Biochemist: What surface does this nanobody cover on its target, an extensin-like C-terminal domain-containing protein from Alphaproteobacteria?

Structural biologist: A patch of strands with neighbouring loops and parts of helices, offering both nonpolar and charged side chains. All structures and substitution effects here are inferred by computation, not measured.

Biochemist: The target sequence is: MLVLLLVSGVLYLGWDRFRAFEAEHPEYFPWTPLSLGDPVGAFTDDKLAALADDAPHCRSLLAKARTGDRPAPPRRLSEPACGYEDGIEIGSAEGTRLAYGRLVTSCPVAAALALWERETLQPAAQKHFGERVVAIDHFGSFSCRRLYGRDEGPFSEHATADAVDIAGFRMESGATIPIVRDWPGDGREARFLREVRDGACDLFRTVLSPDYNEAHADHFHFDMAAGRPAGWSMCR

The starting binder is: QLQLVESGGGLVQAGGSMRLSCAASGTVSVNAIGWHRQAPGKQRELVAKIVLGYTVYDDSVKGRFTISRDNTKNTVYLQMNSLKVEDTAVYYCAARALHNPDWDYWGQGTQVTVSS

This is the structural model for those sequences.
Amino acid sequence: MLVLLLVSGVLYLGWDRFRAFEAEHPEYFPWTPLSLGDPVGAFTDDKLAALADDAPHCRSLLAKARTGDRPAPPRRLSEPACGYEDGIEIGSAEGTRLAYGRLVTSCPVAAALALWERETLQPAAQKHFGERVVAIDHFGSFSCRRLYGRDEGPFSEHATADAVDIAGFRMESGATIPIVRDWPGDGREARFLREVRDGACDLFRTVLSPDYNEAHADHFHFDMAAGRPAGWSMCR
Amino acid sequence: QLQLVESGGGLVQAGGSMRLSCAASGTVSVNAIGWHRQAPGKQRELVAKIVLGYTVYDDSVKGRFTISRDNTKNTVYLQMNSLKVEDTAVYYCAARALHNPDWDYWGQGTQVTVSS
């Protein structure tokens, strides 16, 4: 009787401590719900990719994060591999968003961008330049094309707006940091660009940079790789 | 729509110079415009582009080729100096639409042949 009570008490206290730790660090665990207010963790990219299966939940996360994003009208094309039903119009300089101008992405990409802005981009800008980023230059999201414009083979993640091409940054001071100019070398801008590329690798399932190939010499490609297995990722 | 029409190709001796022109017409805004080439039996490769106002060159042509744009004529040029036999290829003008990640618009191509 007494031994059973002591063992039960130890097990209860151990469980209580685990639940407290889980609540303090939800990003450490794959089973905890995603929150865009949490730190980035090892399972954040998988949780973001899973939002593709729950558009209302994904939109609620953006609303709770006060991004200023809005649902986009569906895009329907004759090619069945192209288009989207649940696109997000990125809030350009609205809510918590930076200025993107016109951009429509999948909701998982929109959510990943929100985390990347807060957890990677702005901290890196403060670290390297002592100022904030105010605008993102980009080459867009949607393109109904196969990979590399081929006539056959798989469609690009751009075909469902599940990718975005980032071209550069405009700083609060008015300075610009275009990837095409500033990626080469080892200067301050180049170190910044590599840091923000590396941080995206914790969020997006595929991150391609100028290090990957010549086709990416002027941009970063971020995608959620919707057709790929959980835990799979590429960061180059 | 955007149409690209190349001109200026032909035969030139090694060490010579040639200028290609690409006249662009249409209503599509672009984020990049430039030149690709395809030698016989090889894949098409980027030669030079203007992207967001910045020029980018393939390593094989740096210092020899210059890309430029005349905004009043809506024309892009490729000045090719110190031509080598390995520069022999069909040269294509191409453009990437604003907020489009892929090269969607291509000219018909113009042959450049460098003889020794």
């Amino acid at each position: 009787m007494l031994v059973l009570l002591l063992v039960s008490g130890v097990l209860y206290l151990g469980w209580d401590r685990f639940r407290a730790f889980e609540a303090e660090h939800p990003e450490y665990f794959p089973w905890t719900p995603l929150s865009l207010g949490d730190p980035v963790g090892a399972f954040t990219d998988d949780k973001l990719a899973a939002l593709a299966d729950d558009a209302p939940h994904c939109r609620s996360l953006l609303a709770k994060a006060r991004t200023g994003d809005r649902p986009a009208p569906p895009r329907r094309l004759s090619e069945p591999a192209c288009g989207y039903e649940d696109g997000i119009e990125i809030g350009s300089a609205e809510g918590t968003r930076l200025a993107y101008g016109r951009l429509v992405t999948s909701c998982p990409v929109a959510a990943a961008l929100a985390l990347w802005e807060r957890e990677t981009l702005q901290p890196a800008a403060q670290k390297h330049f002592g100022e904030r980023v105010v605008a993102i230059d980009h080459f867009g999201s949607f393109s109904c094309r196969r990979l590399y414009g081929r006539d056959e083979g798989p469609f690009s993640e751009h075909a469902t707006a599940d990718a975005v091409d980032i071209a550069g940054f405009r700083m609060e001071s008015g300075a610009t940091i275009p990837i095409v100019r500033d990626w080469p070398g080892d200067g301050r801008e180049a170190r910044f660009l590599r840091e923000v590329r590396d941080g995206a690798c914790d969020l997006f399932r595929t991150v391609l940079s100028p290090d990957y190939n010549e086709a990416h010499a002027d941009h970063f490609h971020f995608d959620m790789a919707a057709g790929r297995p959980a835990g799979w990722s590429m960061c180059r | 729509q955007l149409q690209l029409v190349e001109s200026g190709g032909g035969l030139v001796q090694a060490g010579g110079s040639m200028r290609l022109s690409c006249a662009a017409s249409g209503t599509v805004s672009v984020n990049a415009i430039g030149w690709h080439r395809q030698a016989p039996g090889k894949q098409r490769e980027l030669v030079a582009k203007i992207v967001l106002g910045y020029t980018v060159y393939d390593d094989s042509v740096k210092g020899r080729f210059t890309i430029s744009r005349d905004n009043t004529k809506n024309t892009v040029y490729l000045q090719m100096n110190s031509l080598k036999v390995e520069d022999t290829a069909v040269y294509y003008c191409a453009a990437r639409a604003l907020h489009n990640p892929d090269w969607d618009y291509w000219g018909q191509g113009t042959q450049v042949t460098v003889s020794s």

Numbering runs sequentially along each chain, not by an antibody scheme. What happens to affinity with arginine in place of the binder's Tyr54, in CDR2?

Structural biologist: Predicted affinity falls. Tyrosine lies against the target's Pro178, Val180 and Arg181 and hydrogen-bonds to Arg181. Arginine loses that bond and the Pro178 contact, and the binder shifts. Placing a positive charge beside Arg181 may add to the cost. The starting design remains the parent sequence, the best so far, on which the next trial builds.

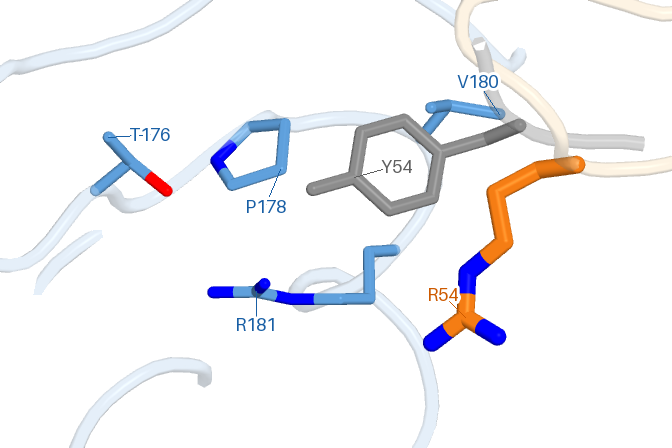
Arginine (orange) in place of binder Tyr54 (gray), with target Pro178, Val180 and Arg181 (blue). The close-ups each come from a single predicted structure, whose polar contacts are dashed; the discussion ignores those that don't recur across predictions.

Biochemist: Is tryptophan in place of Leu52, also in CDR2, favourable for binding?

Structural biologist: Yes, it is predicted to be favourable. Leucine touches only the target's Phe139, whereas tryptophan also reaches Ala167 and Pro178. Its broad ring probably covers this nonpolar patch more fully. The design improves even though binder Tyr54 loses its hydrogen bond and binder Asp104 its salt bridge to target Arg145. Trp52 joins the parent sequence.

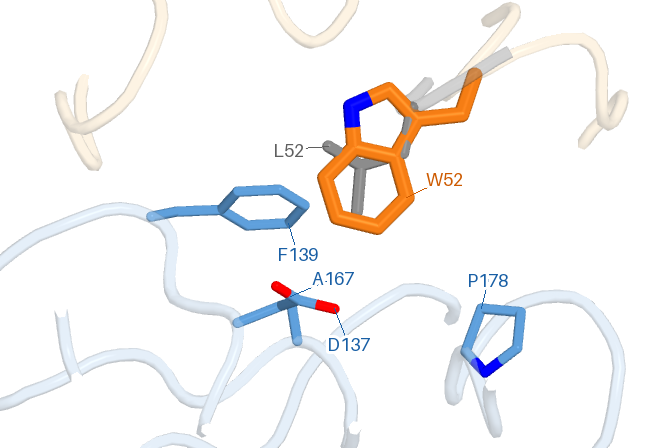
Tryptophan in place of binder Leu52, with target Phe139, Ala167 and Pro178.

Biochemist: With valine in place of Trp52 and phenylalanine in place of Tyr54, is the binder stronger than the parent sequence?

Structural biologist: No, it is predicted to be far weaker. No reliable bound arrangement emerges, so the new contacts are unknown. Valine is much smaller than the ring covering target Phe139, Ala167 and Pro178, and phenylalanine lacks tyrosine's hydroxyl, but this trial cannot separate their effects. Neither is kept.

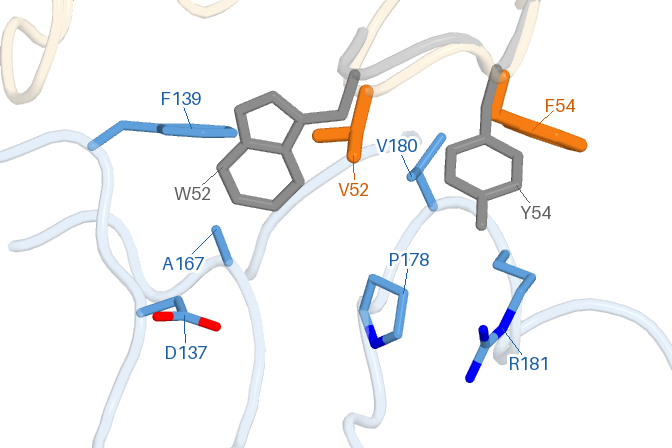
Valine and phenylalanine in place of binder Trp52 and Tyr54, laid onto the parent's pose, with target Phe139, Pro178, Val180 and Arg181.

Biochemist: How does affinity respond to valine in place of Arg96, in CDR3?

Structural biologist: Computed affinity falls sharply. Arginine rests against target Phe139 and forms a salt bridge with Asp218. A short, uncharged valine cannot make that bridge, a plausible cause, although the variant cannot be placed on the target with confidence. Arg96 stays.

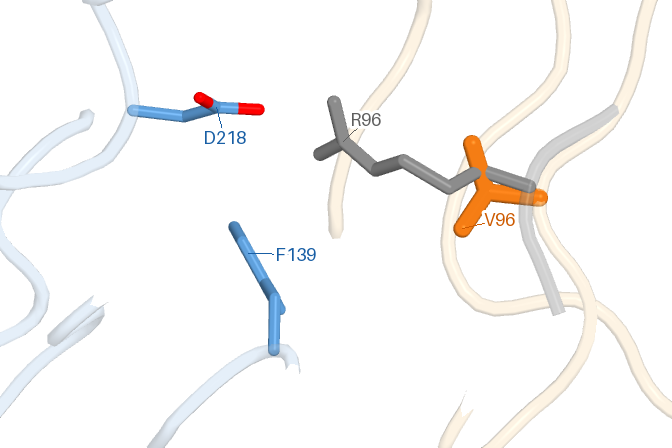
Valine in place of binder Arg96, laid onto the parent's pose, with target Phe139 and Asp218.

Biochemist: Is it favourable to combine phenylalanine in place of Trp52 with lysine in place of CDR3's Pro101?

Structural biologist: No, the prediction is strongly unfavourable, with no dependable binding geometry. Proline nestles against the target's loop from Gly140 to Ser143 and against His158. Lysine brings flexibility and charge where there was a compact, rigid ring, while phenylalanine offers less surface than tryptophan. Either could be responsible, and both are dropped.

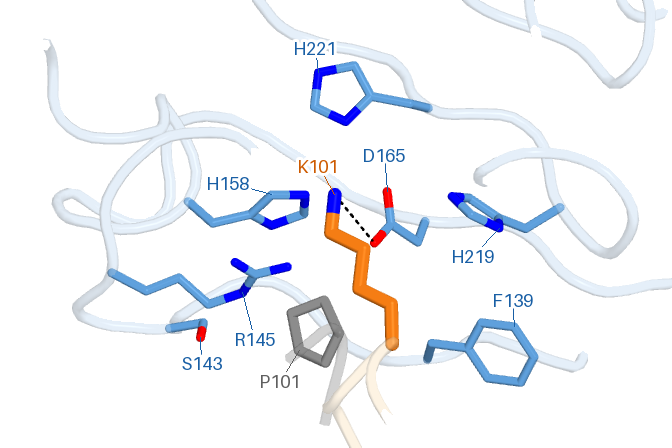
Lysine in place of binder Pro101, with target Phe139, Ser143, Arg145 and His158.

Biochemist: Does tyrosine in place of CDR2's Asp58, with serine in place of CDR3's Asn100, make a stronger binder?

Structural biologist: Yes, stronger as modelled. Aspartate sits near the target's Glu214, negative beside negative. Tyrosine lies against that glutamate, plausibly exchanging repulsion for useful contact, and binder Asp59 now touches it too. Serine keeps asparagine's backbone-to-backbone hydrogen bond with target Phe139, a bond that involves no side chain. Neither substitution can take the credit alone, and both enter the parent sequence.

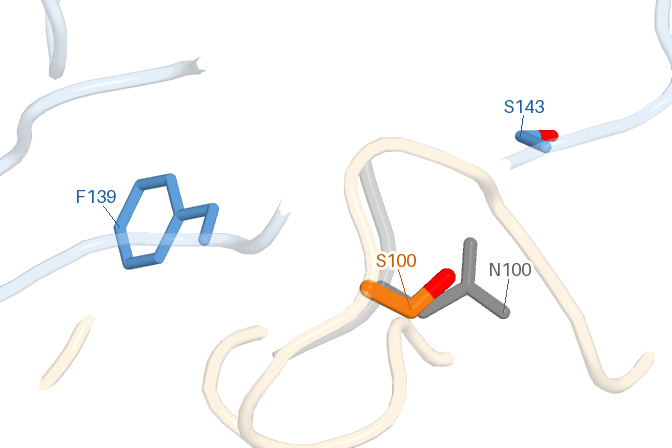
Serine in place of binder Asn100, with target Phe139 and Ser143.

Biochemist: What does tryptophan in place of the binder's Tyr54 do to affinity?

Structural biologist: Affinity is expected to fall. Both rings touch the target's Val180 and Arg181, so the contacts do not explain the loss. The larger ring finds no new partner, and Tyr54 is retained.

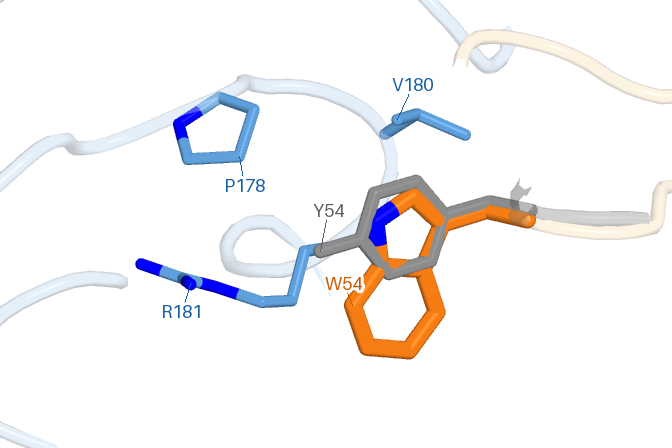
Tryptophan in place of binder Tyr54, with target Pro178, Val180 and Arg181.

Biochemist: Could you say whether arginine in place of Lys49, in CDR2, is favourable?

Structural biologist: Yes, the prediction is favourable. Lysine already forms a salt bridge with target Asp218. Arginine keeps it and adds hydrogen bonds to the backbone of Glu214 and Ala215 in the same loop. Its branched guanidinium group can donate hydrogen bonds in several directions, which probably lets it hold the acid and the backbone together. Arg49 is carried forward.

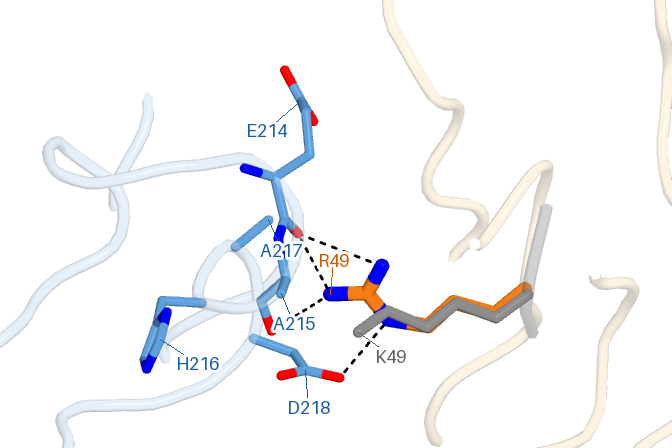
Arginine in place of binder Lys49, with the target loop from Glu214 to Asp218.

Biochemist: Is a variant with histidine in place of CDR1's Asn31 and tyrosine in place of Trp52 stronger than the parent sequence?

Structural biologist: No, it is computed to be much weaker. Both new residues still touch target Phe139, but tyrosine lacks tryptophan's contacts with Asp137, Ala167 and Pro178. Binder Arg96 also loses its hold on target Phe139 and Asp218, and binder Arg49 its bond to target Ala215. The disturbance seems to spread around Phe139, though either substitution could start it. Neither is adopted.

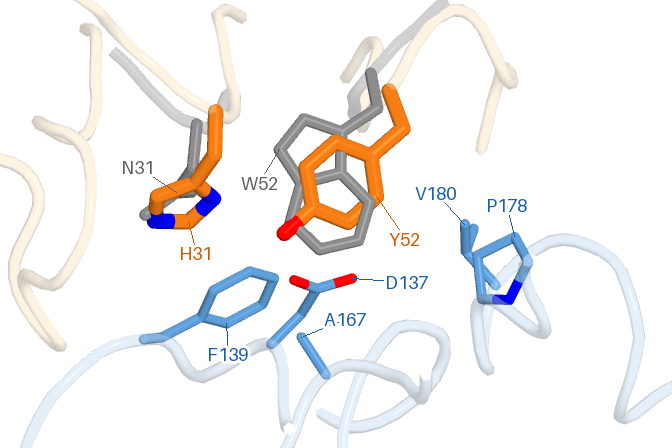
Histidine and tyrosine in place of binder Asn31 and Trp52, with target Asp137, Phe139, Ala167 and Pro178.

Biochemist: What happens to affinity with tyrosine in place of the binder's Arg96?

Structural biologist: Predicted affinity drops steeply. Tyrosine still meets target Phe139, but the salt bridge to Asp218 is gone. The binder shifts, making contacts elsewhere while its Arg49 loses the bond to target Glu214 and its Ser100 the bond to Phe139. Taken with the valine trial, this suggests that nonpolar contact cannot replace the charge here. Arg96 remains.

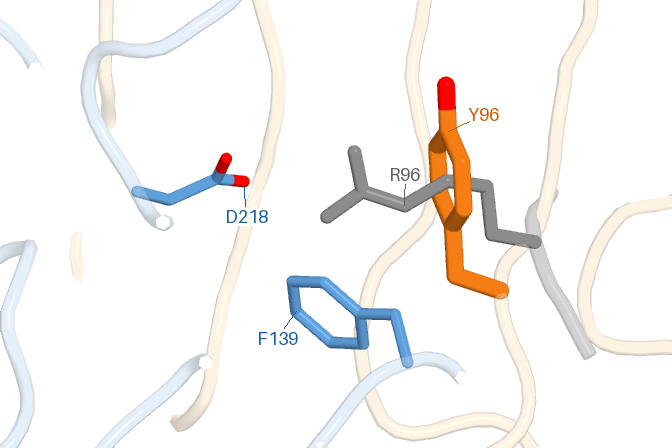
Tyrosine in place of binder Arg96, with target Phe139 and Asp218.

Biochemist: Is glutamine in place of His99, in CDR3, a favourable substitution?

Structural biologist: It is predicted to be neutral, neither favourable nor harmful. Both polar side chains lie against the target's His138, so that contact apparently needs no ring. The parent sequence keeps His99.

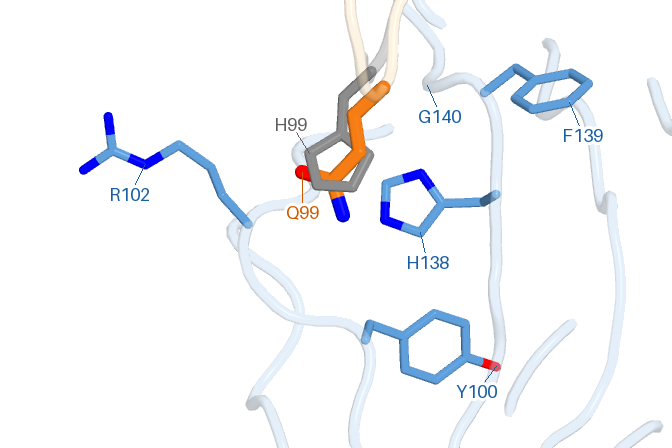
Glutamine in place of binder His99, with target Arg102, His138, Phe139 and Gly140.

Biochemist: Is the binder stronger with alanine in place of its Arg49?

Structural biologist: No, far weaker in the prediction, and its position on the target becomes uncertain. A methyl group can supply neither the salt bridge to target Asp218 nor the hydrogen bonds to the Glu214 and Ala215 backbone. Since lysine serves and arginine does better, positive charge probably provides the anchor and the extra bonds reinforce it. Arg49 stays.

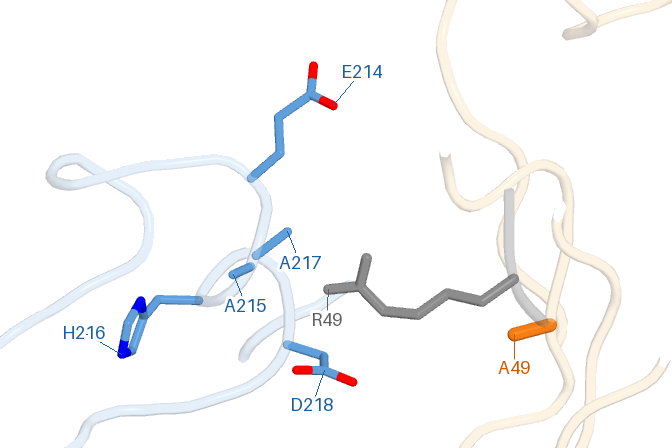
Alanine in place of binder Arg49, with target Glu214, Ala215 and Asp218.

Biochemist: How does affinity change with isoleucine in place of the binder's Asn31?

Structural biologist: Modelled affinity falls a long way. Isoleucine touches target Phe139 as asparagine does, but binder Arg49 loses its bond to target Ala215, and binder Asp102 its contact with target Arg145. Those changes hardly explain so large a loss. A bulkier side chain may fit poorly, which would also agree with the paired histidine trial. Asn31 is retained.

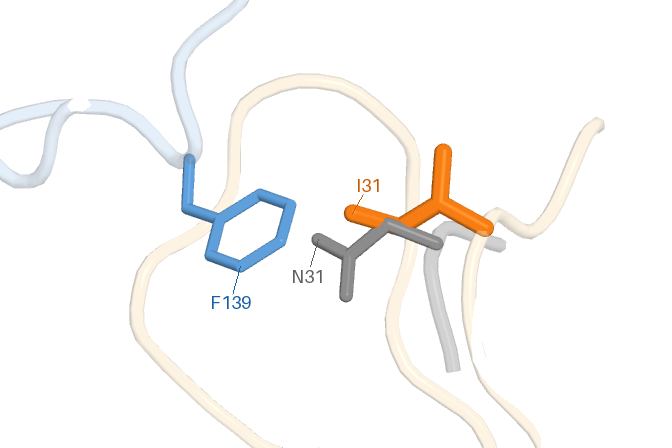
Isoleucine in place of binder Asn31, with target Phe139.

Biochemist: Does glutamate in place of Ser29, in CDR1, favour binding?

Structural biologist: The computed effect is neutral. Neither residue makes lasting contact with the target, so the added charge presumably faces solvent. The parent sequence keeps Ser29.

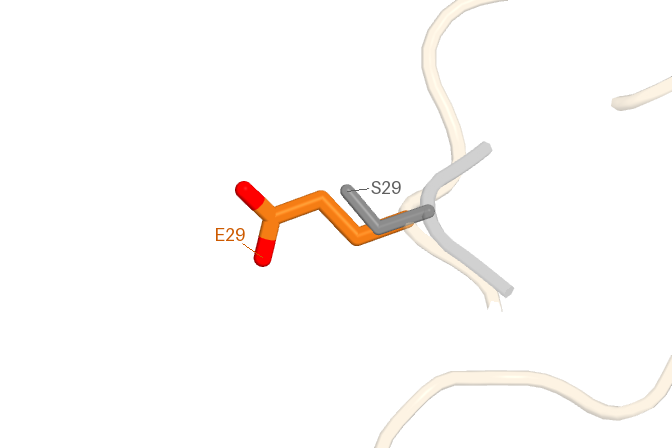
Glutamate in place of binder Ser29, with no target residue near enough to be drawn.

Biochemist: Does alanine in place of the binder's Trp52 give stronger binding than the parent sequence?

Structural biologist: No, binding is predicted to be weaker. Tryptophan spans target Asp137, Phe139, Ala167 and Pro178, whereas alanine makes no consistent contact and probably leaves that patch uncovered. The loss is milder than in the paired trials at this position, which cautions against blaming those wholly on removing tryptophan. Trp52 stays.

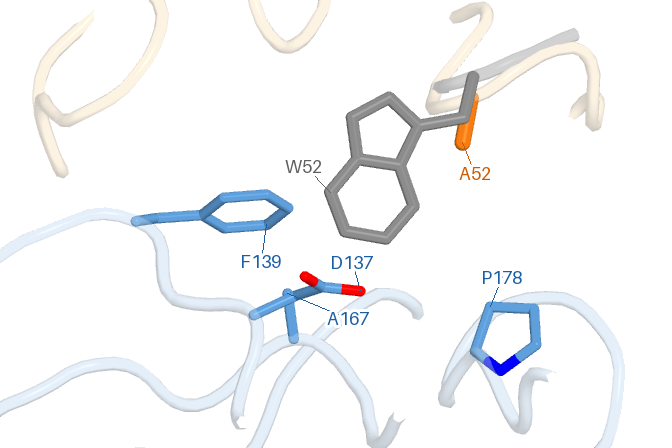
Alanine in place of binder Trp52, with target Asp137, Phe139, Ala167 and Pro178.

Biochemist: Which design is best overall?

Structural biologist: The one with arginine in place of Lys49, tryptophan in place of Leu52, tyrosine in place of Asp58 and serine in place of Asn100. It is predicted to bind far better than the starting design, with a confidently modelled interface.

Its sequence is: QLQLVESGGGLVQAGGSMRLSCAASGTVSVNAIGWHRQAPGKQRELVARIVWGYTVYYDSVKGRFTISRDNTKNTVYLQMNSLKVEDTAVYYCAARALHSPDWDYWGQGTQVTVSS

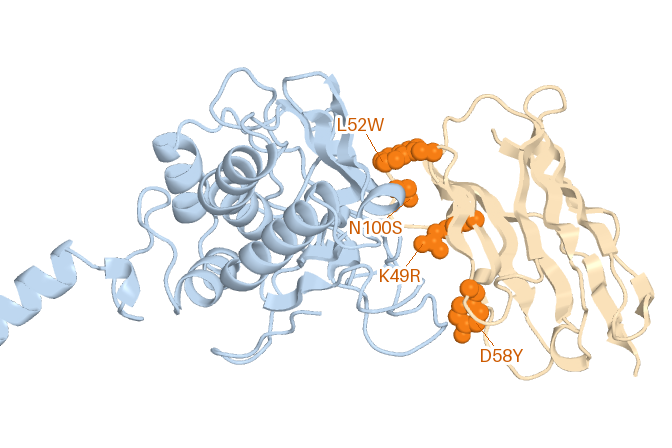
The final complex, with the target pale blue, the binder pale orange and the side chains that differ from the start as orange spheres.

Biochemist: So what does this target want from a binder?

Structural biologist: The predictions favour covering the target's Phe139 patch while pairing positive charges with its Asp218. On the binder, that means tryptophan at 52 for broad contact, arginine at 96 to engage both Phe139 and Asp218, and arginine at 49 to hold Asp218 and the nearby backbone. They also prefer the binder's Asn31 beside target Phe139 and its Tyr54 against target Val180 and Arg181.

Support for the binder's Tyr58 against target Glu214, its Ser100 along the target backbone and its compact Pro101 is less certain, because those positions change only in pairs. Binder positions 29 and 99 tolerate the polar substitutions tried. The predictions argue against removing the charge at 49 or 96, shrinking 52, or putting isoleucine at 31 or arginine or tryptophan at 54.